# Shaping a Minibinder Against an Acyl Carrier Protein

The surface covered by this binder is a largely helical patch on an acyl carrier protein from Burkholderiaceae, where aliphatic and aromatic side chains lie among polar and charged ones. The binder is a helical miniprotein of 74 residues. All structures and binding outcomes described here are computed predictions, not measurements.

Target sequence: MKEDIKNIVAQILYLSGPEQVTDSASLFRELNMSSIDYVDLCYELKDKVDNRISLENLWPFNRMLLDPQCHTGTEWTDAGWQQVCDVMSWNGHEKCSLQDLYEHFSVNYIEHRIAQFS

Starting binder: MLTRREEKERLPEELDAAKYEVFEEILRRHGEGIPEAELVRQAWAALERKPKYRPYTSFDLLPSYRKFLEERRQ

Predicted starting complex, target first:
Amino acid sequence: MKEDIKNIVAQILYLSGPEQVTDSASLFRELNMSSIDYVDLCYELKDKVDNRISLENLWPFNRMLLDPQCHTGTEWTDAGWQQVCDVMSWNGHEKCSLQDLYEHFSVNYIEHRIAQFS
Amino acid sequence: MLTRREEKERLPEELDAAKYEVFEEILRRHGEGIPEAELVRQAWAALERKPKYRPYTSFDLLPSYRKFLEERRQ
């Protein structure tokens, strides 16, 4: 699974090969993945890895930020933060910003997230 | 007819233009006093109704609005 994900990432980002993508590298921060690249990634992962993947469920946090039940505009609500922790499988983690969450969008995260769809 | 690569090269500018049009419309309807979070939520809803832009709308909308405001102040 991880190698297939890395091949897709390398293809979308025009990297020389999957070896350029480490398991924990932030795709948004370290590999400069754009929102356009994210859409392509979701479609490729849906097609080649797991057809349950969607734009909305792989990285749900940007949409959650826009939901007033999840985020006030300045901070996560307790309900919104619990959903973040459920997705991340965090226990007792201190609230952090969406900017901090971007650090965690990695090949490891994608594999973890797909396992949650079972 | 454009290839996917050519589409991706044009899309950032087209996305910015579509976002700015929506921001201007919301400000026109609600006035400059609308809370930032409310404007961004309305902009998201408007862009979701545009199939070409719908997949891309939630990622950058708040930063785009803040950039729009900075440019508008000049």
């Amino acid at each position: 699974m991880k190698e297939d994900i890395k091949n897709i990432v390398a293809q979308i980002l025009y990297l020389s090969g999957p070896e350029q993508v480490t398991d924990s590298a932030s795709l948004f921060r370290e590999l400069n993945m754009s929102s356009i690249d994210y859409v392509d990634l979701c479609y490729e992962l849906k097609d080649k890895v797991d057809n349950r993947i969607s734009l909305e469920n792989l990285w749900p946090f940007n949409r959650m930020l826009l939901d007033p039940q999840c985020h006030t505009g300045t901070e996560w609500t307790d309900a919104g933060w619990q959903q973040v922790c459920d997705v991340m499988s965090w226990n007792g983690h201190e609230k952090c910003s969406l900017q901090d969450l971007y650090e965690h969008f990695s090949v490891n995260y994608i594999e973890h997230r797909i396992a949650q769809f079972s | 007819m454009l290839t996917r690569r050519e589409e991706k090269e044009r899309l950032p500018e087209e996305l910015d233009a579509a976002k700015y049009e929506v921001f201007e419309e919301i400000l026109r309807r609600h006035g400059e006093g609308i809370p930032e979070a409310e404007l961004v939520r309305q902009a998201w809803a408007a862009l979701e109704r545009k199939p070409k832009y719908r997949p891309y709308t939630s990622f950058d909308l708040l930063p785009s609005y803040r950039k729009f405001l900075e440019e508008r102040r000049q």

At the start, the binder's first helix lies against target Ile36, Asp37 and Asp40, and its second against target Arg63, Leu66 and Pro68. The loop after the second helix reaches target Ser35, Val39 and a group of aromatic residues. Each variant is ranked against the baseline, the best design up to that point, and its mutations carry forward only if it ranks higher.

## 1. P55V/S58N

With P55V/S58N on the binder, predicted affinity decreases relative to the baseline. Both positions lie in the binder's loop, where Pro55 rests on target Val39 and Ser58 on target Arg63. Valine removes proline's backbone restraint and asparagine adds bulk, so either might disturb the loop. The variant has no reliable placement on the target, and the starting design remains the baseline.

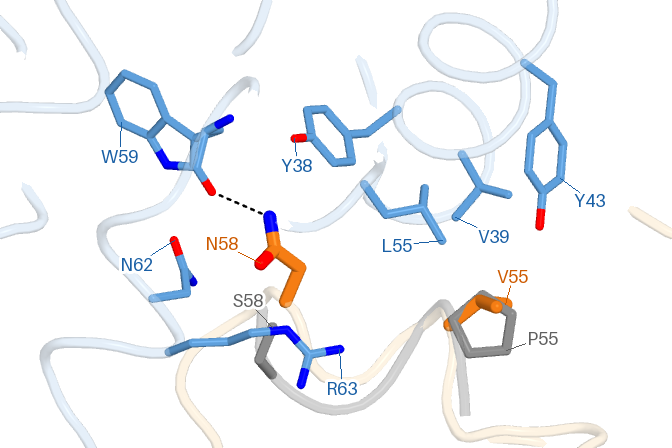
S58N and P55V, with old side chains in gray, new ones in orange, and target residues, including Val39 and Arg63, in blue. Each close-up shows one of several predicted models, with close polar atoms joined by dashes; some don't hold up in repeat predictions, and the text doesn't count them.

## 2. R41K/F59L

The R41K/F59L variant should, by prediction, bind less tightly than the baseline. Binder Arg41, in the second helix, lies against target Leu66 and Pro68, while Phe59, in the loop, nestles among target Phe28, Ser35, Tyr38, Trp59 and Asn62. The mutations preserve charge and hydrophobicity respectively, yet no convincing complex emerges. The guanidinium group, the aromatic ring or both may be needed here.

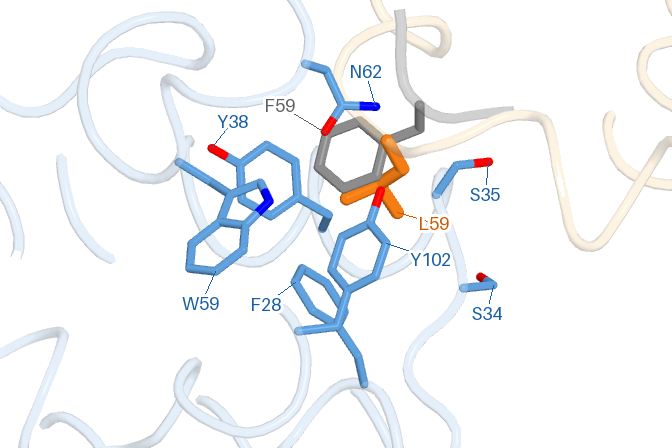
F59L beside target Phe28, Tyr38, Trp59 and Tyr102.

## 3. S58G/F59Y

S58G/F59Y is expected to weaken binding. Glycine removes the side chain that meets target Arg63 and probably loosens the loop. Tyrosine keeps the ring at binder position 59 but adds a hydroxyl, which may be costly to bury among the target's aromatic residues. The bound arrangement is uncertain, and the two effects cannot be separated.

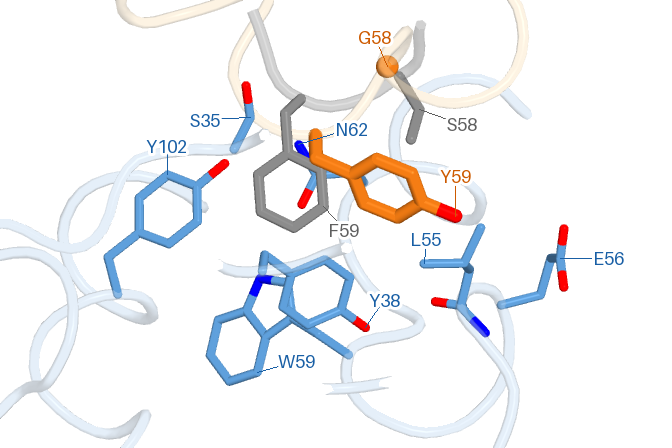
F59Y and S58G near target Tyr38, Trp59, Asn62 and Tyr102.

## 4. D60A

In the model, D60A appears unfavorable to binding when placed in the baseline. Asp60, in the binder's loop, forms a hydrogen bond with target Ser35 that alanine's methyl group cannot make. Losing this polar anchor is a plausible reason why the variant finds no well-defined position.

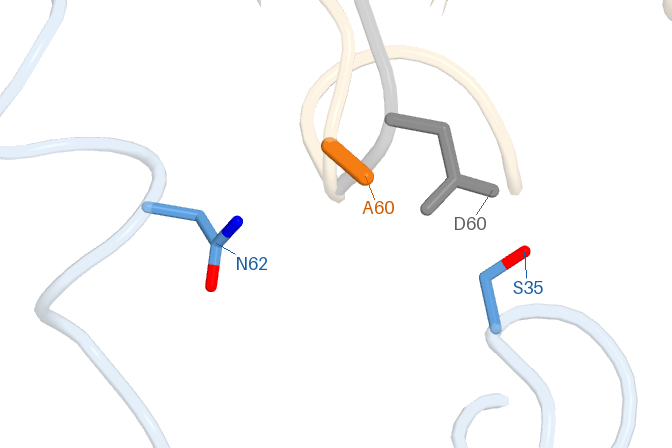
D60A beside target Ser35 and Asn62.

## 5. R5P/K8H/L15K

Introducing R5P/K8H/L15K into the binder lowers its predicted affinity. In the baseline's first helix, Lys8 lies on target Ile36 and forms salt bridges with target Asp37 and Asp40. Binder Arg5 only grazes target Tyr14, and binder Leu15 has no lasting partner.

Histidine, shorter and mostly neutral, is probably a poor substitute beside these carboxylates, and proline may distort the helix. The variant cannot be placed dependably, so the starting design is kept.

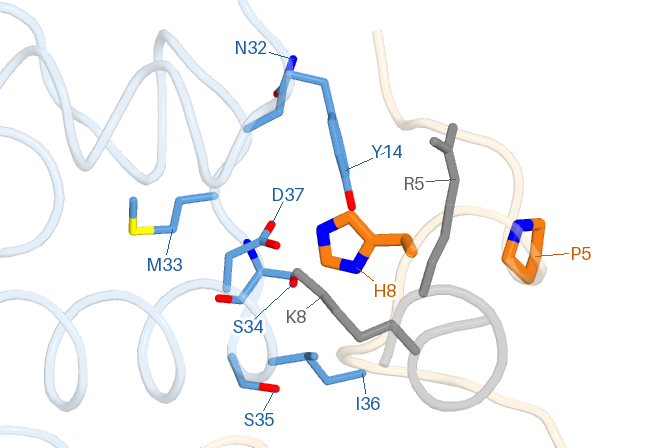
K8H and R5P laid onto the earlier design's pose, near target Tyr14, Ile36 and Asp37.

## 6. A37V/W44E/P55E

With A37V/W44E/P55E on the binder, computed affinity increases greatly. In the second helix, Ala37 scarcely reaches target Gly73, whereas valine fits against both Gly73 and target Leu65. Binder Glu44 keeps the tryptophan's contact with target Leu66 but gives up target Arg63. In the loop, Glu55 trades proline's contact with target Val39 for packing against target Leu55 and a hydrogen bond to target Tyr43.

Elsewhere, binder Arg41 gains hydrogen bonds to the target backbone at Leu65 and His71, and binder Tyr56 meets target Ser35. Losses include the salt bridge from binder Glu48 to target Arg63 and the bond from binder Asp60 to the Ser35 side chain. This comparison credits no single mutation, and all three enter the new baseline.

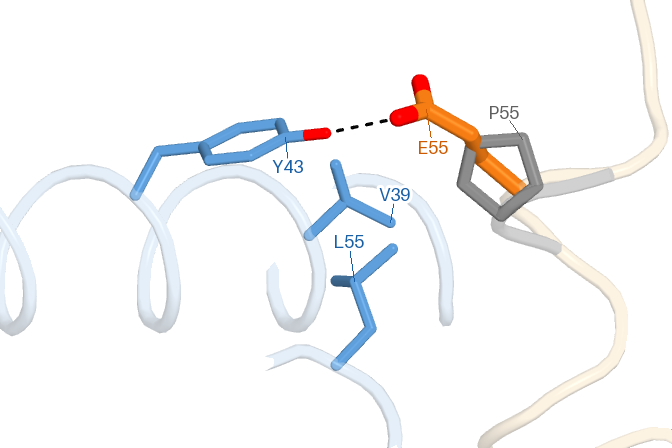
P55E beside target Val39, Tyr43 and Leu55.

## 7. R41K/Y56L/D60S

The R41K/Y56L/D60S variant is predicted to bind about as well as the baseline. Before mutation, binder Arg41 bonds to the target backbone, Tyr56 covers target Ser35, Ile36 and Val39, and binder Asp60 bonds to the backbone of Ser35. Afterward the binder sits differently, and none of the replacements holds a steady contact. The contacts do not explain the tie, and the mutations are not retained.

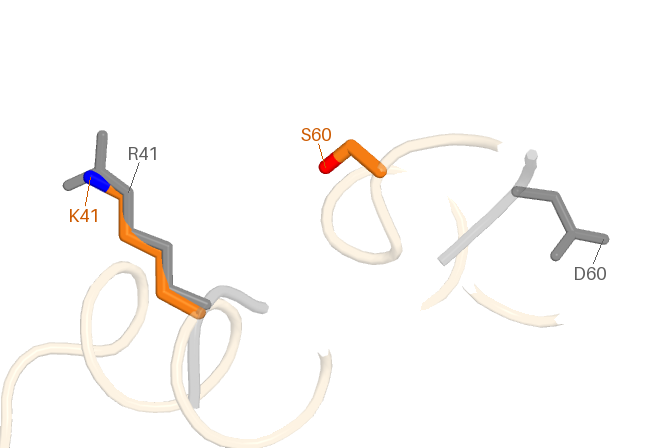
R41K and D60S, with the old binder laid onto the new pose and no target residue close enough to draw.

## 8. F59Y/D60K

F59Y/D60K is expected to weaken binding sharply. In the present baseline, Phe59 fills a pocket that includes target Phe28, Met33, Tyr38, Trp59, Tyr102 and Phe105. An added hydroxyl may fit poorly there, while lysine puts a long, positive side chain where aspartate meets target Ser35. Either could account for the lack of a credible complex.

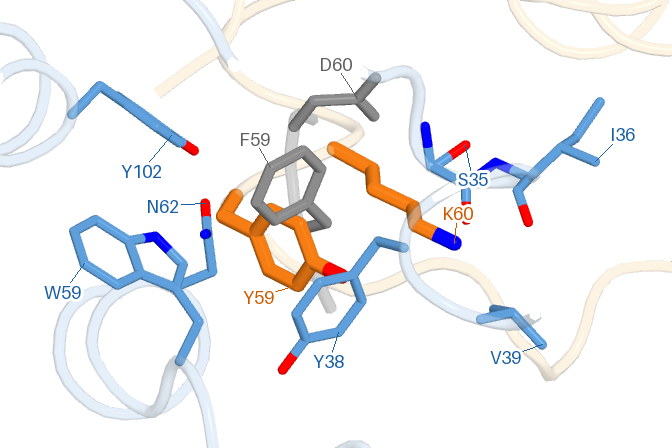
F59Y and D60K laid onto the earlier design's pose, near target Ser35, Tyr38, Trp59 and Tyr102.

## 9. R41Y/E44W/P63I

Placed in the baseline, R41Y/E44W/P63I seems strongly unfavorable to modelled binding. Tyrosine is unlikely to reproduce the bonds from binder Arg41 to the backbone of target Leu65 and His71. Tryptophan restores bulk beside target Leu66, and isoleucine replaces a third-helix proline that rests on target Phe28 and Tyr102. With no trustworthy bound structure, the share of each is unknown.

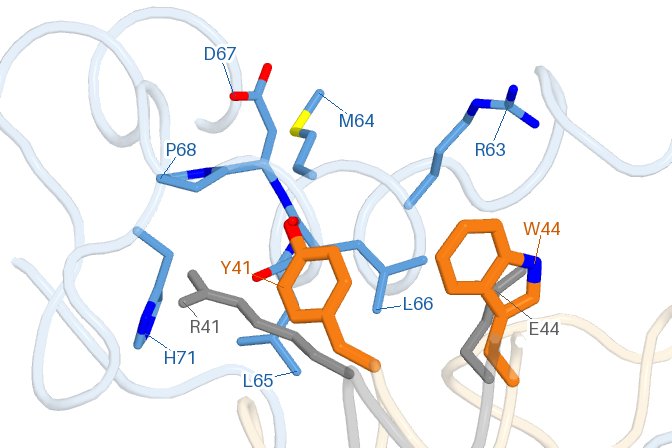
R41Y and E44W laid onto the earlier design's pose, near target Arg63, Leu65, Leu66 and His71.

## 10. R10E/V37A/P63Y

Introducing R10E/V37A/P63Y greatly lowers the binder's computed affinity. Binder Arg10, in the first helix, has no persistent target contact. Alanine trims the side chain that reaches target Leu65 and Gly73, and tyrosine may crowd target Phe28 and Tyr102, where the compact proline fits. These two are the likelier causes, although the variant's placement is unresolved.

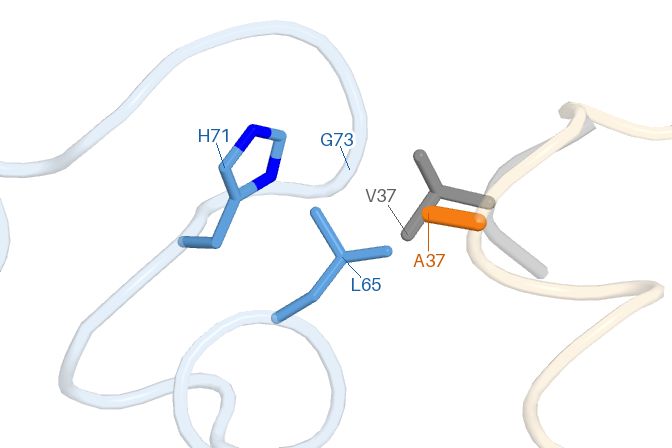
V37A laid onto the earlier design's pose, beside target Leu65, His71 and Gly73.

## 11. V37A

With V37A alone on the binder, predicted affinity falls far below the baseline. Removing the valine methyl groups that meet target Leu65 and Gly73 is enough to leave the binder without a settled position. Valine probably fills a small hollow that alanine cannot reach. This supports a role for A37V in variant 6, and Val37 stays.

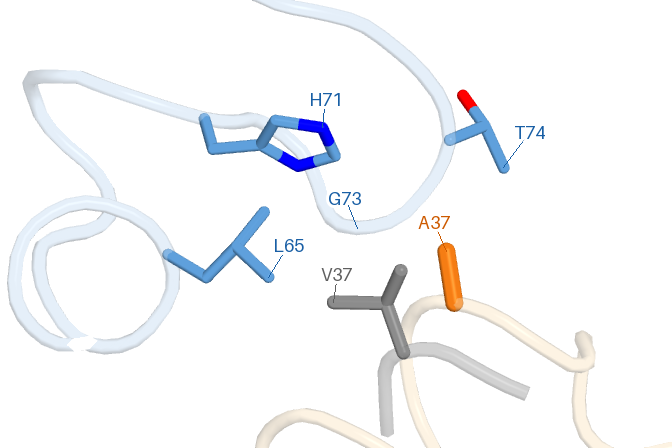
V37A beside target Leu65, His71, Gly73 and Thr74.

## 12. E44V/F59L/L61H

The E44V/F59L/L61H variant should bind far less tightly than the baseline, according to the model. Binder Val44 still meets target Leu66, and His61, in the third helix, loses only a glancing contact with target Asn62. Binder Leu59 retains target Phe28, Ser35 and Tyr38 but no longer reaches Met33, Trp59, Tyr102 or Phe105, and its backbone bonds to target Asn62 and Tyr102 disappear.

Binder Val37 and Arg41 also lose their hold on target Leu65, although binder Glu48 regains its salt bridge. An underfilled pocket is a reasonable explanation, but F59L is not tested alone.

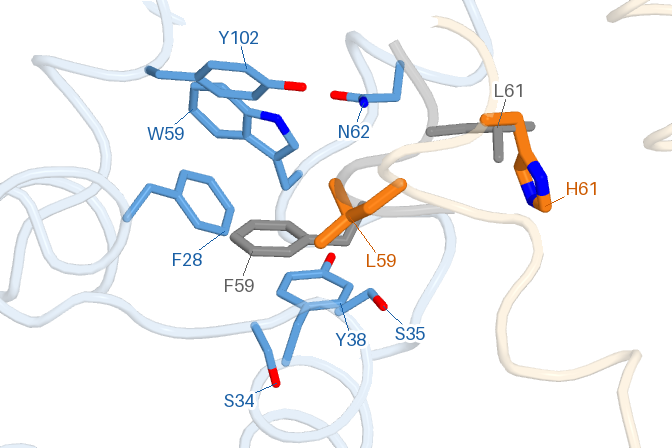
F59L and L61H near target Phe28, Tyr38, Trp59, Asn62 and Tyr102.

## 13. V40I/E55P

V40I/E55P is expected to weaken binding considerably. Binder position 40, in the second helix, only brushes target Leu65 and Leu66 with either side chain. Proline at binder position 55 gives up the hydrogen bond to target Tyr43 and the packing against target Leu55, leaving a faint contact with target Val39. Binder Phe59 also loses target Met33. The contacts point to E55P as the main cause, without excluding V40I.

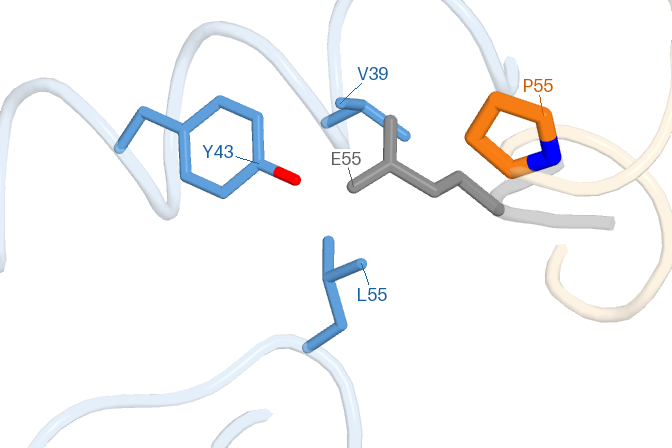
E55P beside target Val39, Tyr43 and Leu55.

## 14. E44R

The prediction suggests that E44R, placed in the baseline, is favorable to binding. Arginine keeps the contact with target Leu66 and adds a salt bridge to target Glu56. Its long aliphatic stem and positive tip appear to suit this pairing of a hydrophobic and an acidic neighbor, even though binder Lys8 loses its salt bridge to target Asp40. The variant becomes the baseline.

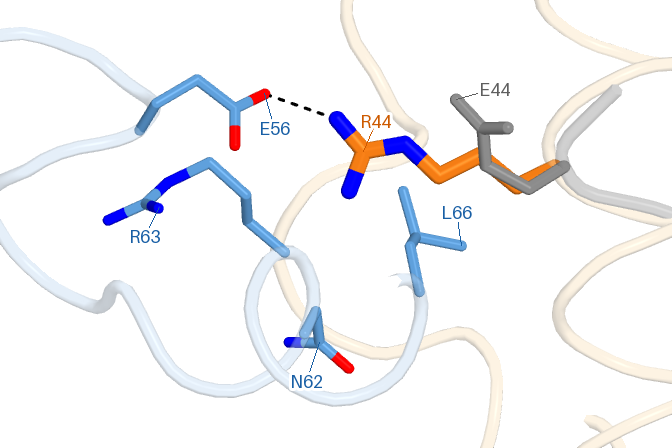
E44R beside target Glu56, Asn62, Arg63 and Leu66.

## 15. L11M/E55F/F59L

Introducing L11M/E55F/F59L lowers predicted affinity steeply. Methionine replaces a first-helix leucine lying on target Ile36, phenylalanine cannot make glutamate's hydrogen bond to target Tyr43, and leucine removes the ring from the aromatic pocket. No reliable complex results. The last two mutations echo earlier losses, but their contributions remain entangled, and the baseline stands.

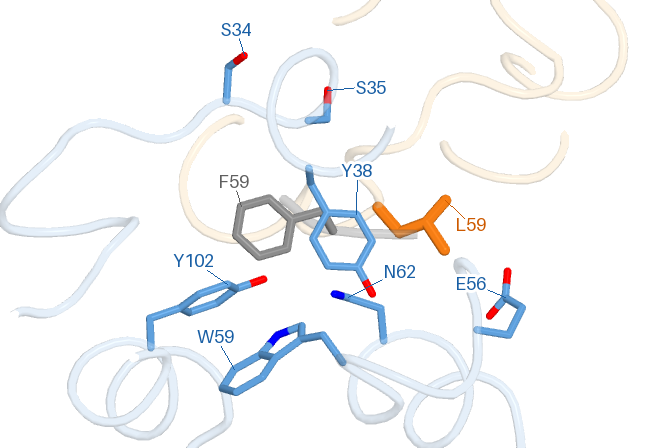
F59L laid onto the earlier design's pose, near target Tyr38, Trp59, Asn62 and Tyr102.

## 16. P12K/R66E

With P12K/R66E on the binder, modelled affinity increases greatly. Binder Lys12 keeps proline's contact with target Ile36 and also reaches target Ser34. Nearby, binder Arg5 settles on target Tyr14, while binder Lys8 gains packing against Ile36 and a hydrogen bond to the backbone of target Ile12. In the third helix, Glu66 touches target Gln99 as arginine does.

The gains cluster on the first helix, suggesting that removing proline lets it sit better, though the charge reversal at position 66 may also contribute. Both mutations are kept.

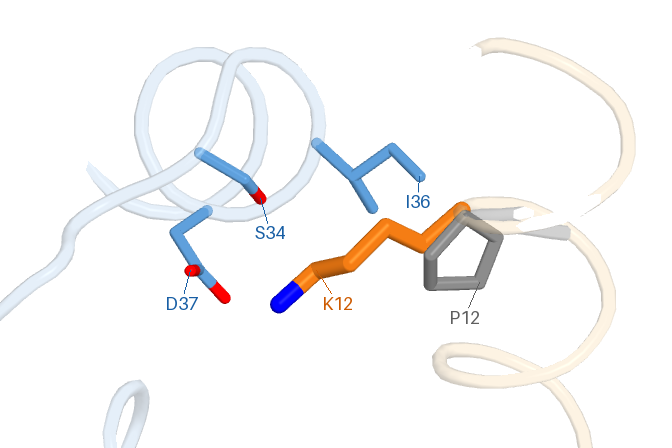
P12K beside target Ser34, Ile36 and Asp37.

## What the target wants from a binder

Variant 16 is the best design overall. It carries P12K/A37V/W44R/P55E/R66E relative to the start, ranks far above it, and has a confidently predicted interface.

Final binder: MLTRREEKERLKEELDAAKYEVFEEILRRHGEGIPEVELVRQARAALERKPKYREYTSFDLLPSYEKFLEERRQ

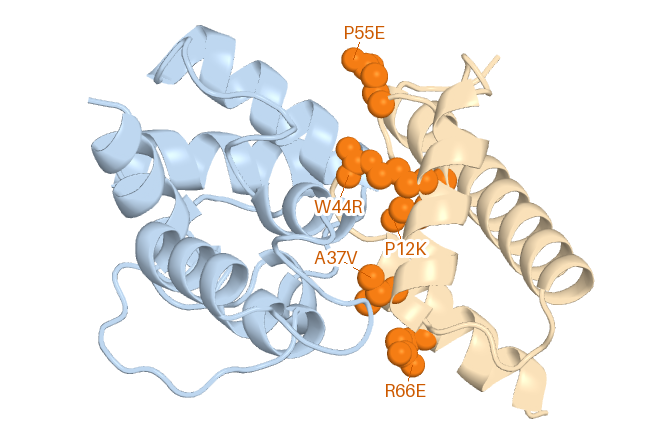
The final complex, with the target in pale blue, the binder in pale orange, and side chains that differ from the start as orange spheres.

In the binder's loop, the predictions favor phenylalanine at position 59 for the aromatic pocket and glutamate at 55 for a hydrogen bond to target Tyr43. Binder Tyr56 and Asp60 engage target Ser35, although one variant replaces both, along with Arg41, and ties by sitting differently.

On the second helix, the most direct evidence favors valine over alanine at 37, against target Leu65 and Gly73, and arginine over glutamate at 44, beside target Glu56. Binder Arg41 adds hydrogen bonds to the target backbone. On the first helix, the favored design sets Arg4 and Lys8 against the target's aspartates and covers target Ile36 with Leu11, Lys12 and Leu15. On the third, compact Pro63 rests on target Phe28 and Tyr102.

The predictions argue against alanine at binder position 37 and, at least in the starting design, at 60. With less certainty, because these mutations are tested only in combination, they also disfavor leucine or tyrosine at 59, proline at 5, 12 or 55, and larger side chains at 63.